# Designing a nanobody against a Nocardia DUF2218 protein

The target is a DUF2218 domain-containing protein from Nocardia, possibly one domain of it: MPTLEARIPTDRPARYLRQFRTHAEAMASPRGRRLRAHAGNQHSPNTVQLRVEGTDDRTVAHFDPWGTCTLTATTNTLVIRLDAPDTTALDRLRDLITADLARFARGALTIEWNPIQFRTG

The starting binder is this nanobody: QVQLQESGGGLVQAGGSLRLSCAASGTISSFSVAGWYRQAPGKEREFVATIFGPDFTFYADSVKGRFTISRDNAKNTVYLQMNSLKPEDTAVYYCAVKESIFSADYYWGQGTQVTVSS

Predicted starting complex, target first:
Amino acid sequence: MPTLEARIPTDRPARYLRQFRTHAEAMASPRGRRLRAHAGNQHSPNTVQLRVEGTDDRTVAHFDPWGTCTLTATTNTLVIRLDAPDTTALDRLRDLITADLARFARGALTIEWNPIQFRTG
Amino acid sequence: QVQLQESGGGLVQAGGSLRLSCAASGTISSFSVAGWYRQAPGKEREFVATIFGPDFTFYADSVKGRFTISRDNAKNTVYLQMNSLKPEDTAVYYCAVKESIFSADYYWGQGTQVTVSS
């Protein structure tokens, strides 16, 4: 499974993980009003199903069927891991998260993505 | 500062369609997250749809298959296409944007009324 990891130095990794989790959970909630009327229209296959799970220091966001974004808060680092079924899906997730972090950091961070399974030395 | 203005609301019969627009005074491409929320009288504001980045879309179960969120960064606008409308969709609809999924604050619009009659 294609995989990338970025390590983001920060003095507030747990805070940023909680902010991500809170907003991802809000987007993932099945608690929208559940009426008996199902969608009648065909949907684009690009519609993503978002499911969020984890603990206070680790959040897994599933962007089905595109892949998974895992955030881990360590002492001084926010670790972001992306897992995807193919390289096209991985590139889409990478670009999504990279653009979001660039806005968050206002260009102050250079984000380096490293393959986990193919790293040498 | 960004200011958001919703438009496209109105009165429509059940089964009909409306397209909501949310125009920003700032650059909408500066925001990773844009979404639509709604509030019916006497109820809490609830999630309707979100677009994360250019095309990662998420929907409340109650609107899935009927509503489509999109964005046009060149026009600085977020859209909600609402099809197969039901009386239960009656609410004030609010546009919201956020710079990053990691940021704490949403910017909210003023809201637009959607009324679906039987």
């Amino acid at each position: 499974m294609p995989t990338l990891e970025a390590r983001i130095p920060t003095d507030r990794p747990a805070r940023y993980l909680r902010q991500f989790r809170t907003h991802a959970e809000a987007m993932a909630s099945p608690r929208g009003r559940r009426l008996r009327a199902h969608a009648g229209n065909q949907h684009s296959p690009n519609t993503v199903q978002l499911r969020v799970e984890g603990t206070d220091d680790r959040t897994v966001a599933h962007f089905d069927p595109w892949g998974t974004c895992t955030l881990t808060a360590t002492t001084n680092t926010l670790v972001i891991r992306l897992d995807a079924p193919d390289t096209t899906a991985l590139d889409r997730l990478r670009d999504l998260i990279t653009a979001d972090l660039a806005r968050f950091a206002r260009g102050a961070l250079t984000i380096e993505w490293n393959p986990i399974q193919f790293r040498t030395g | 500062q960004v200011q958001l203005q919703e438009s496209g609301g109105g009165l429509v019969q059940a089964g009909g369609s409306l397209r909501l627009s949310c125009a920003a005074s700032g650059t909408i491409s500066s925001f990773s997250v844009a979404g639509w929320y709604r509030q019916a009288p006497g109820k809490e504001r609830e999630f309707v749809a979100t677009i994360f980045g250019p095309d990662f879309t998420f929907y409340a179960d109650s609107v899935k298959g009927r509503f489509t969120i999109s964005r046009d960064n060149a026009k600085n606008t977020v859209y909600l296409q609402m099809n197969s409308l039901k009386p239960e969709d009656t609410a004030v609809y609010y546009c919201a944007v956020k710079e990053s999924i990691f940021s704490a604050d949403y910017y909210w619009g003023q809201g637009t009324q959607v009324t679906v009659s039987s």

The site spans target helices around Phe20 and Asp100, together with nearby strands and loops. Numbering is sequential along each chain, with no antibody scheme. All structures, and all gains or losses in binding, are computed rather than measured. Each step makes substitutions in the binder and is compared with the parent, the best design so far.

## The three binding loops

Step 1 is F31M/Y106N. Phe31 in CDR1 grazes target Arg103, and Tyr106 in CDR3 has no lasting contact. The pair is predicted to be very damaging. No reliable pose emerges, which such sparse contacts cannot explain, and neither substitution can be singled out.

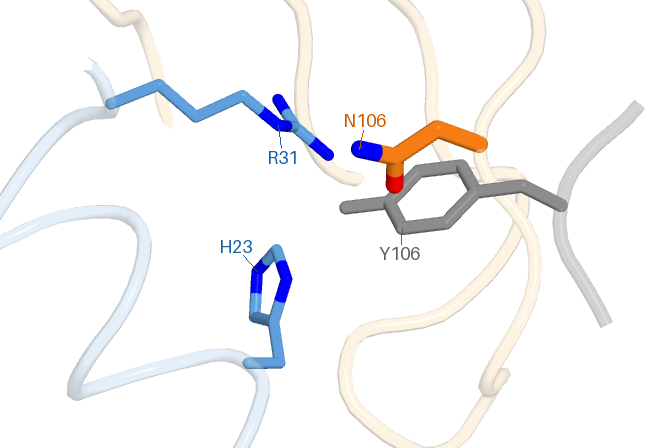
Y106N near target His23 and Arg31, with the old side chain gray, the new one orange and target residues blue. These views use one predicted model apiece and draw its polar contacts as dashes; the description keeps to bonds found in a majority of the models.

Step 2, F56M, changes a CDR2 ring lying against target Val48, Phe63, Trp66, Arg92, Leu93 and Leu96. The modelled interaction gets weaker. Methionine no longer reaches Arg92 or Leu93, and binder Ser32 stops packing against target Asp100, though these losses need not be the cause.

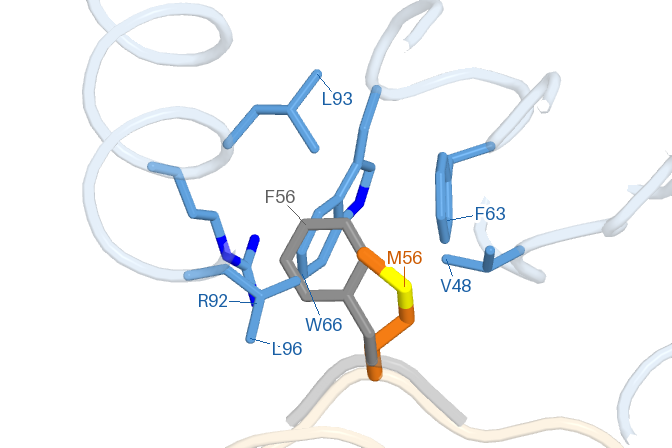
F56M with target Val48, Phe63, Trp66, Arg92, Leu93 and Leu96.

Step 3 makes I101M in CDR3. Ile101 rests against target Phe20, His23, Ala24, Met27 and Asp100, and its backbone hydrogen-bonds to Asp100. The variant is predicted to bind better and becomes the parent. Methionine keeps these contacts and adds a backbone hydrogen bond with Phe20, while binder Phe102 gains packing on Asp100. An unbranched side chain may let the loop settle more closely.

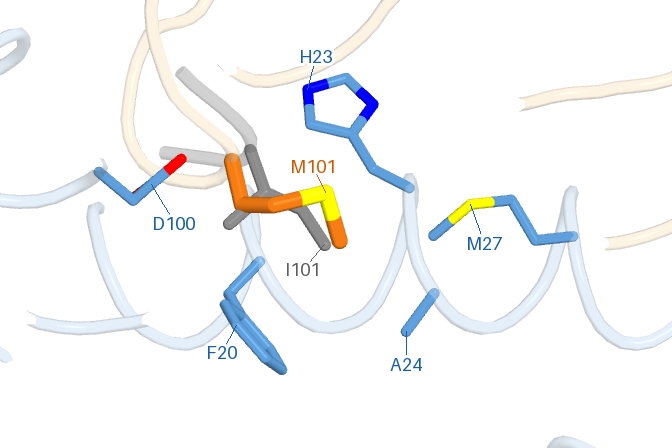
I101M among target Phe20, His23, Ala24, Met27 and Asp100.

Step 4 tries S103T. Ser103 in CDR3 touches target Phe104 and hydrogen-bonds to target His23 through its backbone. The calculation disfavors the change. Both contacts survive, so they offer no explanation, but branching next to the backbone may strain the loop.

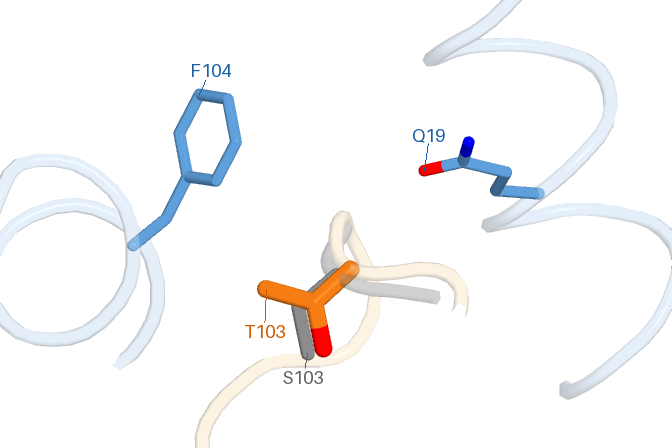
S103T beside target Gln19 and Phe104.

In step 5, F52K replaces a CDR2 ring that contacts target Phe63, Leu96 and Asp100. This is expected to hurt badly. The model finds no dependable pose. Although lysine could in principle pair with Asp100, burying its charge among hydrophobic neighbors probably costs too much.

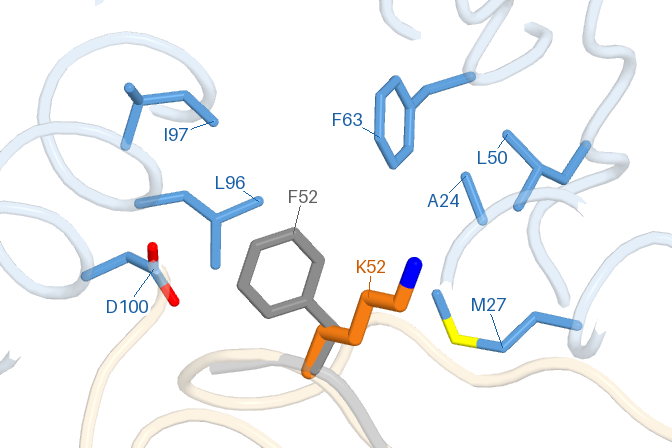
F52K superimposed on the parent's pose, with target residues including Phe63, Leu96 and Asp100.

Step 6 combines S30T/F102W. Ser30 in CDR1 brushes target Arg103, while Phe102 in CDR3 nestles among target Tyr16, Phe20, Leu71, Leu78, Asp100, Leu101 and Phe104. Predicted binding is far worse. The complex cannot be placed with confidence. Tryptophan may be too bulky for this pocket, although it is not tested alone.

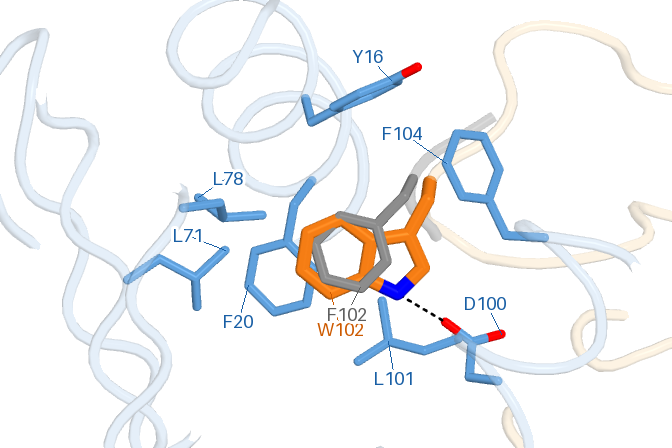
F102W among target Tyr16, Phe20, Leu71, Leu78, Asp100, Leu101 and Phe104.

## CDR2 and CDR3 along the target helices

Step 7 is F52Y/T57L, both in CDR2. Phe52 lies against target Phe63, Leu96 and Asp100. Thr57 hydrogen-bonds to the backbone of target Asn46 and pairs backbone to backbone with target Val48. The modelled interaction gets much stronger, and both substitutions enter the parent.

Tyr52 keeps the ring's packing and adds a hydrogen bond to Asp100, plausibly supplying a polar partner without burying a charge. Leu57 packs against Asn46 and makes backbone hydrogen bonds with both Asn46 and Val48. CDR3 also shifts, gaining contact with target Gln19 and losing some with Tyr16 and Asp100. The credit cannot be divided between the substitutions.

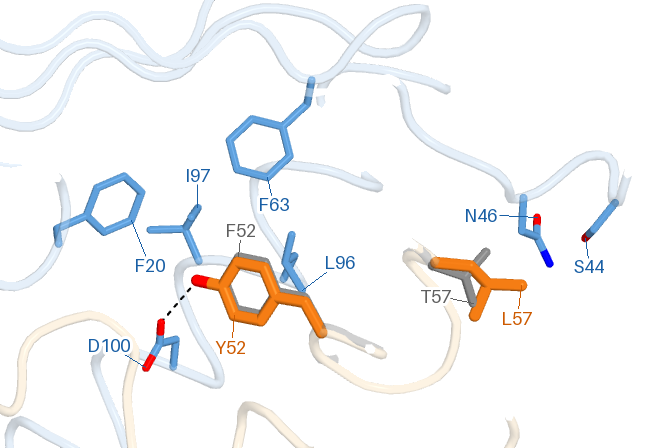
F52Y/T57L with target residues including Asn46, Phe63, Leu96 and Asp100.

Step 8, Y106S, removes a ring that only skims target His23. Predicted binding is essentially unchanged, and the parent stays. Serine is just as marginal a contact, suggesting that the ring contributes little.

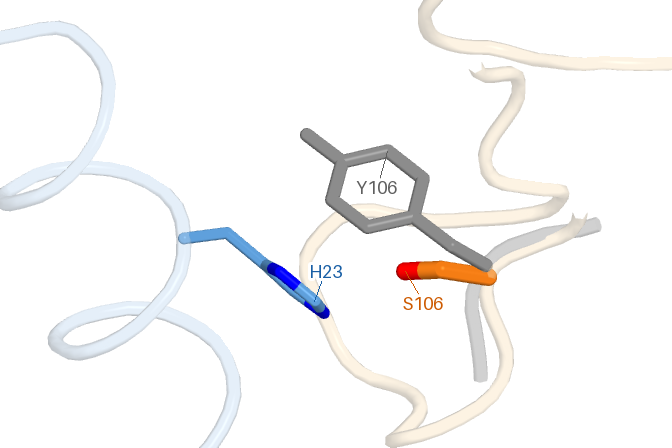
Y106S near target His23.

Step 9 makes S100A in CDR3, where the serine hydrogen-bonds to target Asp100 and touches target Phe104. The calculation strongly disfavors it. Alanine packs against both but cannot make the side-chain hydrogen bond. Binder Met101 and Asp55 also lose backbone hydrogen bonds to target Phe20 and Arg92, respectively. The hydroxyl probably both satisfies the carboxylate and helps seat the binder.

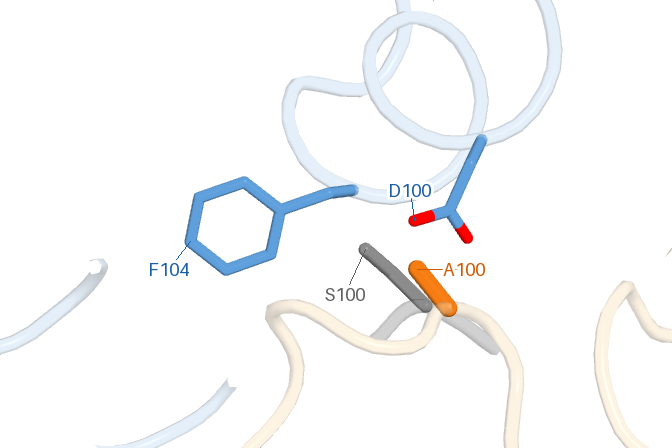
S100A beside target Asp100 and Phe104.

Step 10, F58I, alters a CDR2 residue resting on target Met27, Val48, Leu50 and Phe63. It is predicted to be advantageous and is carried forward. Isoleucine loses Phe63 and keeps the others, so the contacts alone do not explain the gain. A compact, branched side chain may suit this largely aliphatic patch.

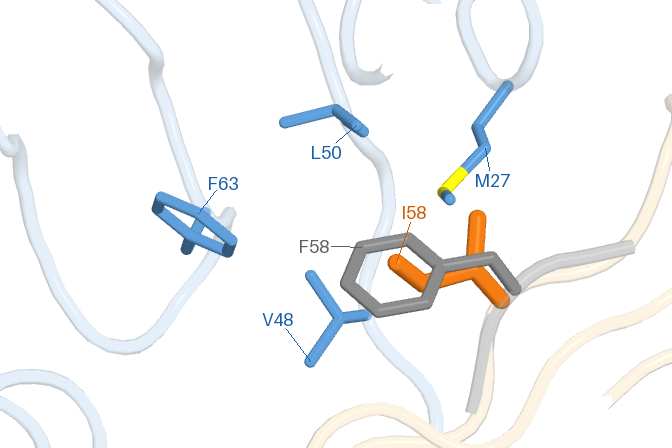
F58I with target Met27, Val48, Leu50 and Phe63.

## CDR1 and its neighboring loops

Step 11 tries S30L, at a serine whose backbone hydrogen-bonds to target Arg103. The modelled interaction holds steady, and the parent is retained. Leucine preserves the bond, which needs no particular side chain.

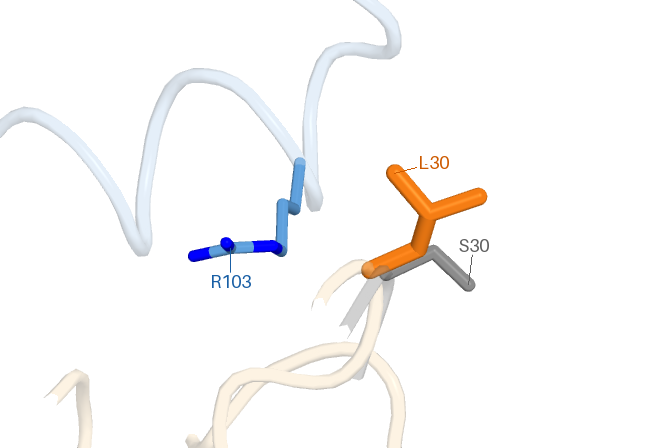
S30L near target Arg103.

Step 12 pairs F31Y/S103R. Phe31 grazes target Arg103, and Ser103 contacts target His23 and Phe104. The pair is predicted to be tolerated, without displacing the parent. Tyr31 remains peripheral. The new arginine keeps serine's contacts and hydrogen-bonds to the Phe104 backbone, but sits near the like charge of target Arg106, while CDR3 loses contact with Gln19. Gains and costs may cancel.

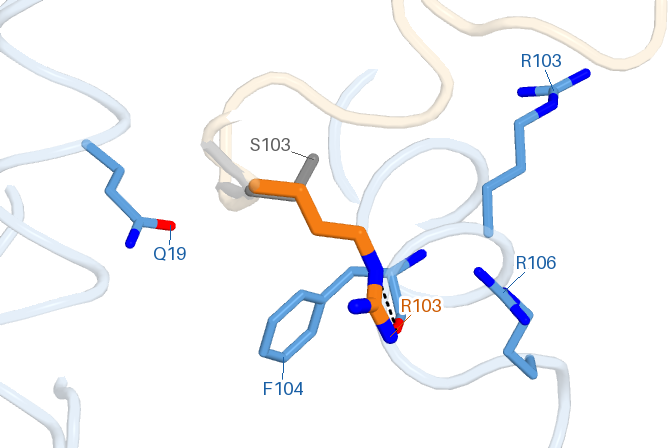
S103R with target Gln19, Arg103, Phe104 and Arg106.

Step 13 tests S30T alone, again at the backbone hydrogen bond to target Arg103. The calculation shows no real preference, so serine stays. Threonine makes only glancing contact, suggesting that the bond is dispensable. This points toward F102W as the problem in step 6, although the parent has since changed.

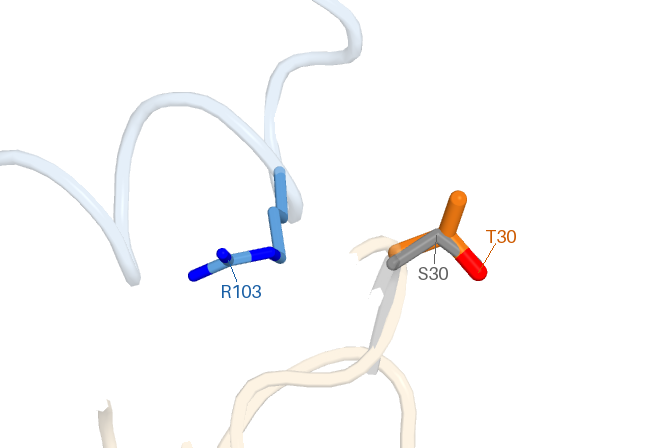
S30T near target Arg103.

Step 14 is S30D/F56K. Ser30 bonds to target Arg103, and Phe56 fills the patch around target Phe63, Trp66 and Leu96. The variant is predicted to bind far worse. It adopts a different pose, with Lys56 packing on target Ala26 and hydrogen-bonding to its backbone, and Asp30 brushing target Arg36. The hydrophobic patch probably rejects a charge, but aspartate may share the blame.

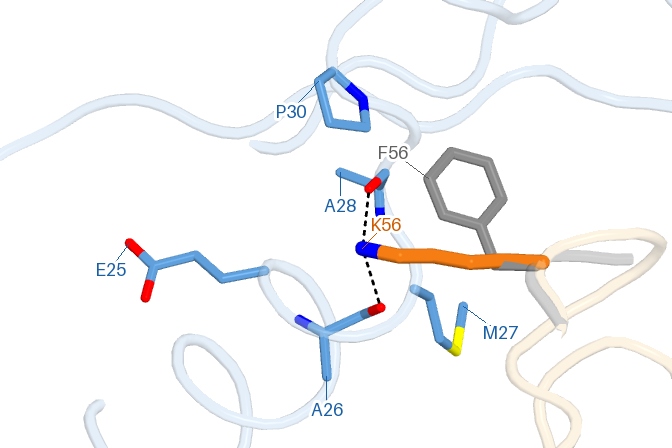
F56K with the parent superimposed on the variant's pose, near target Glu25, Ala26, Met27, Ala28 and Pro30.

Step 15 makes Y106L, where the parent's tyrosine now packs against target His23. The change is neutral in the calculation and is not kept. Leucine has no persistent contact, so that packing appears to be worth little.

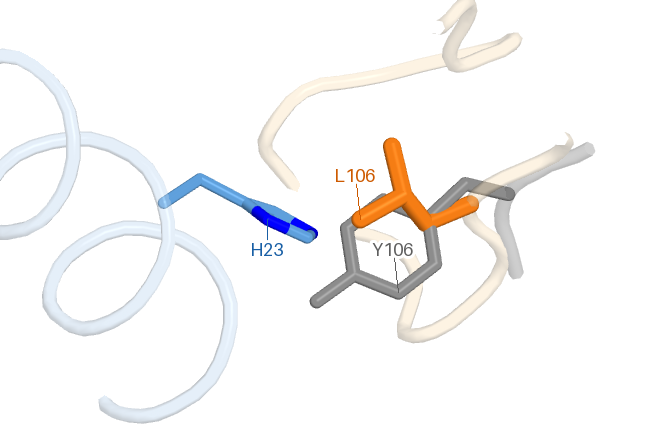
Y106L near target His23.

Step 16, Y106W, enlarges the same ring beside target His23. It is expected neither to help nor to hurt, and tyrosine remains. Tryptophan scarcely reaches His23. Since serine, leucine and tryptophan are all tolerated, F31M is the likelier problem in step 1, though asparagine is never tested alone.

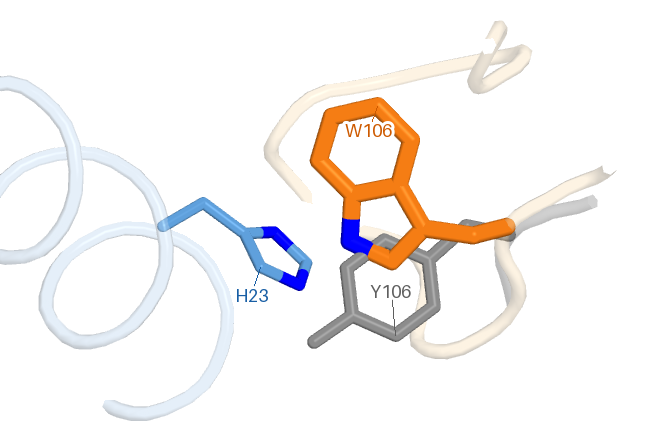
Y106W near target His23.

Step 17, P54I, replaces a CDR2 proline in faint contact with target Leu96. Modelled binding stays level, leaving the parent in place. Isoleucine finds no steady partner, and the loop apparently does not need proline's rigidity.

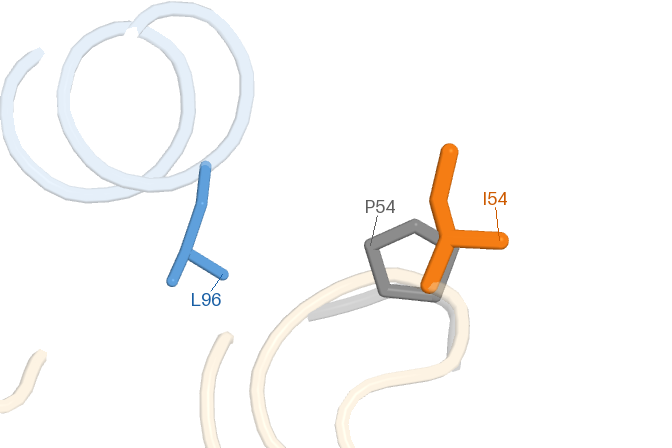
P54I near target Leu96.

Step 18 combines S32G/F56A. Ser32 in CDR1 packs against and hydrogen-bonds to target Asp100, while Phe56 covers the patch around target Trp66. The pair is predicted to be tolerated but is not adopted. Glycine only grazes target Arg103, and alanine retains just Trp66 and Leu96. The contacts do not explain why this costs so little when F56M is disfavored. Glycine may compensate, or position 56 may not need a large side chain.

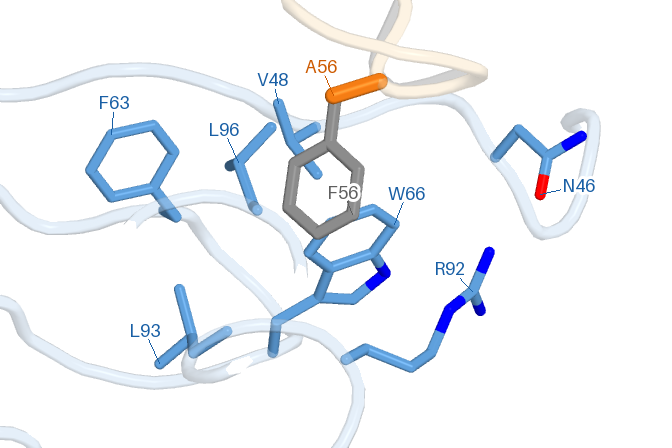
F56A with target Asn46, Val48, Phe63, Trp66, Arg92, Leu93 and Leu96.

## The whole interface

The best design comes from step 10, carries F52Y/T57L/F58I/I101M, and is predicted to bind far better than the start, in a confidently modelled pose: QVQLQESGGGLVQAGGSLRLSCAASGTISSFSVAGWYRQAPGKEREFVATIYGPDFLIYADSVKGRFTISRDNAKNTVYLQMNSLKPEDTAVYYCAVKESMFSADYYWGQGTQVTVSS

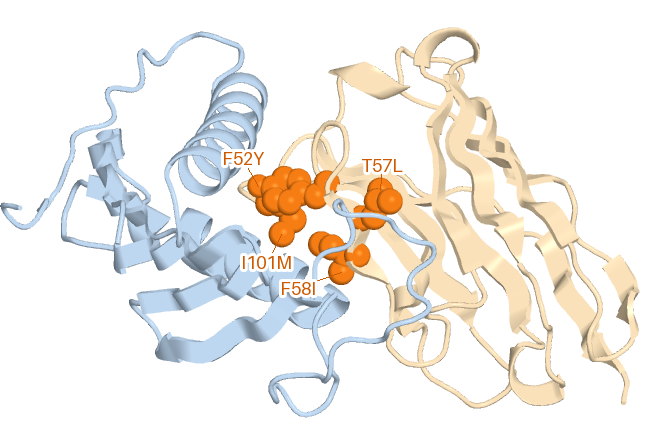
The final complex, with the target pale blue, the binder pale orange and the side chains that differ from the start as orange spheres.

The predictions favor hydrophobic side chains of suitable shape, with hydroxyls placed at target Asp100. In CDR3, they favor Ser100 for its hydrogen bond, flexible Met101 against the target helix bearing Phe20, and Phe102 in the adjoining pocket. In CDR2, they favor Tyr52 reaching Asp100 together with Leu57 along target Asn46 and Val48, and compact Ile58 on target Met27 and Leu50.

Binder position 56 seems best kept nonpolar, with phenylalanine preferred to methionine, although size alone does not predict the result. Positions 30, 54 and 106 accept several alternatives with no predicted gain.

The calculations argue against lysine at 52, removing the hydroxyl at 100 and threonine at 103. Less certainly, because each is tested only in a pair, they warn against lysine at 56, tryptophan at 102 and methionine at 31.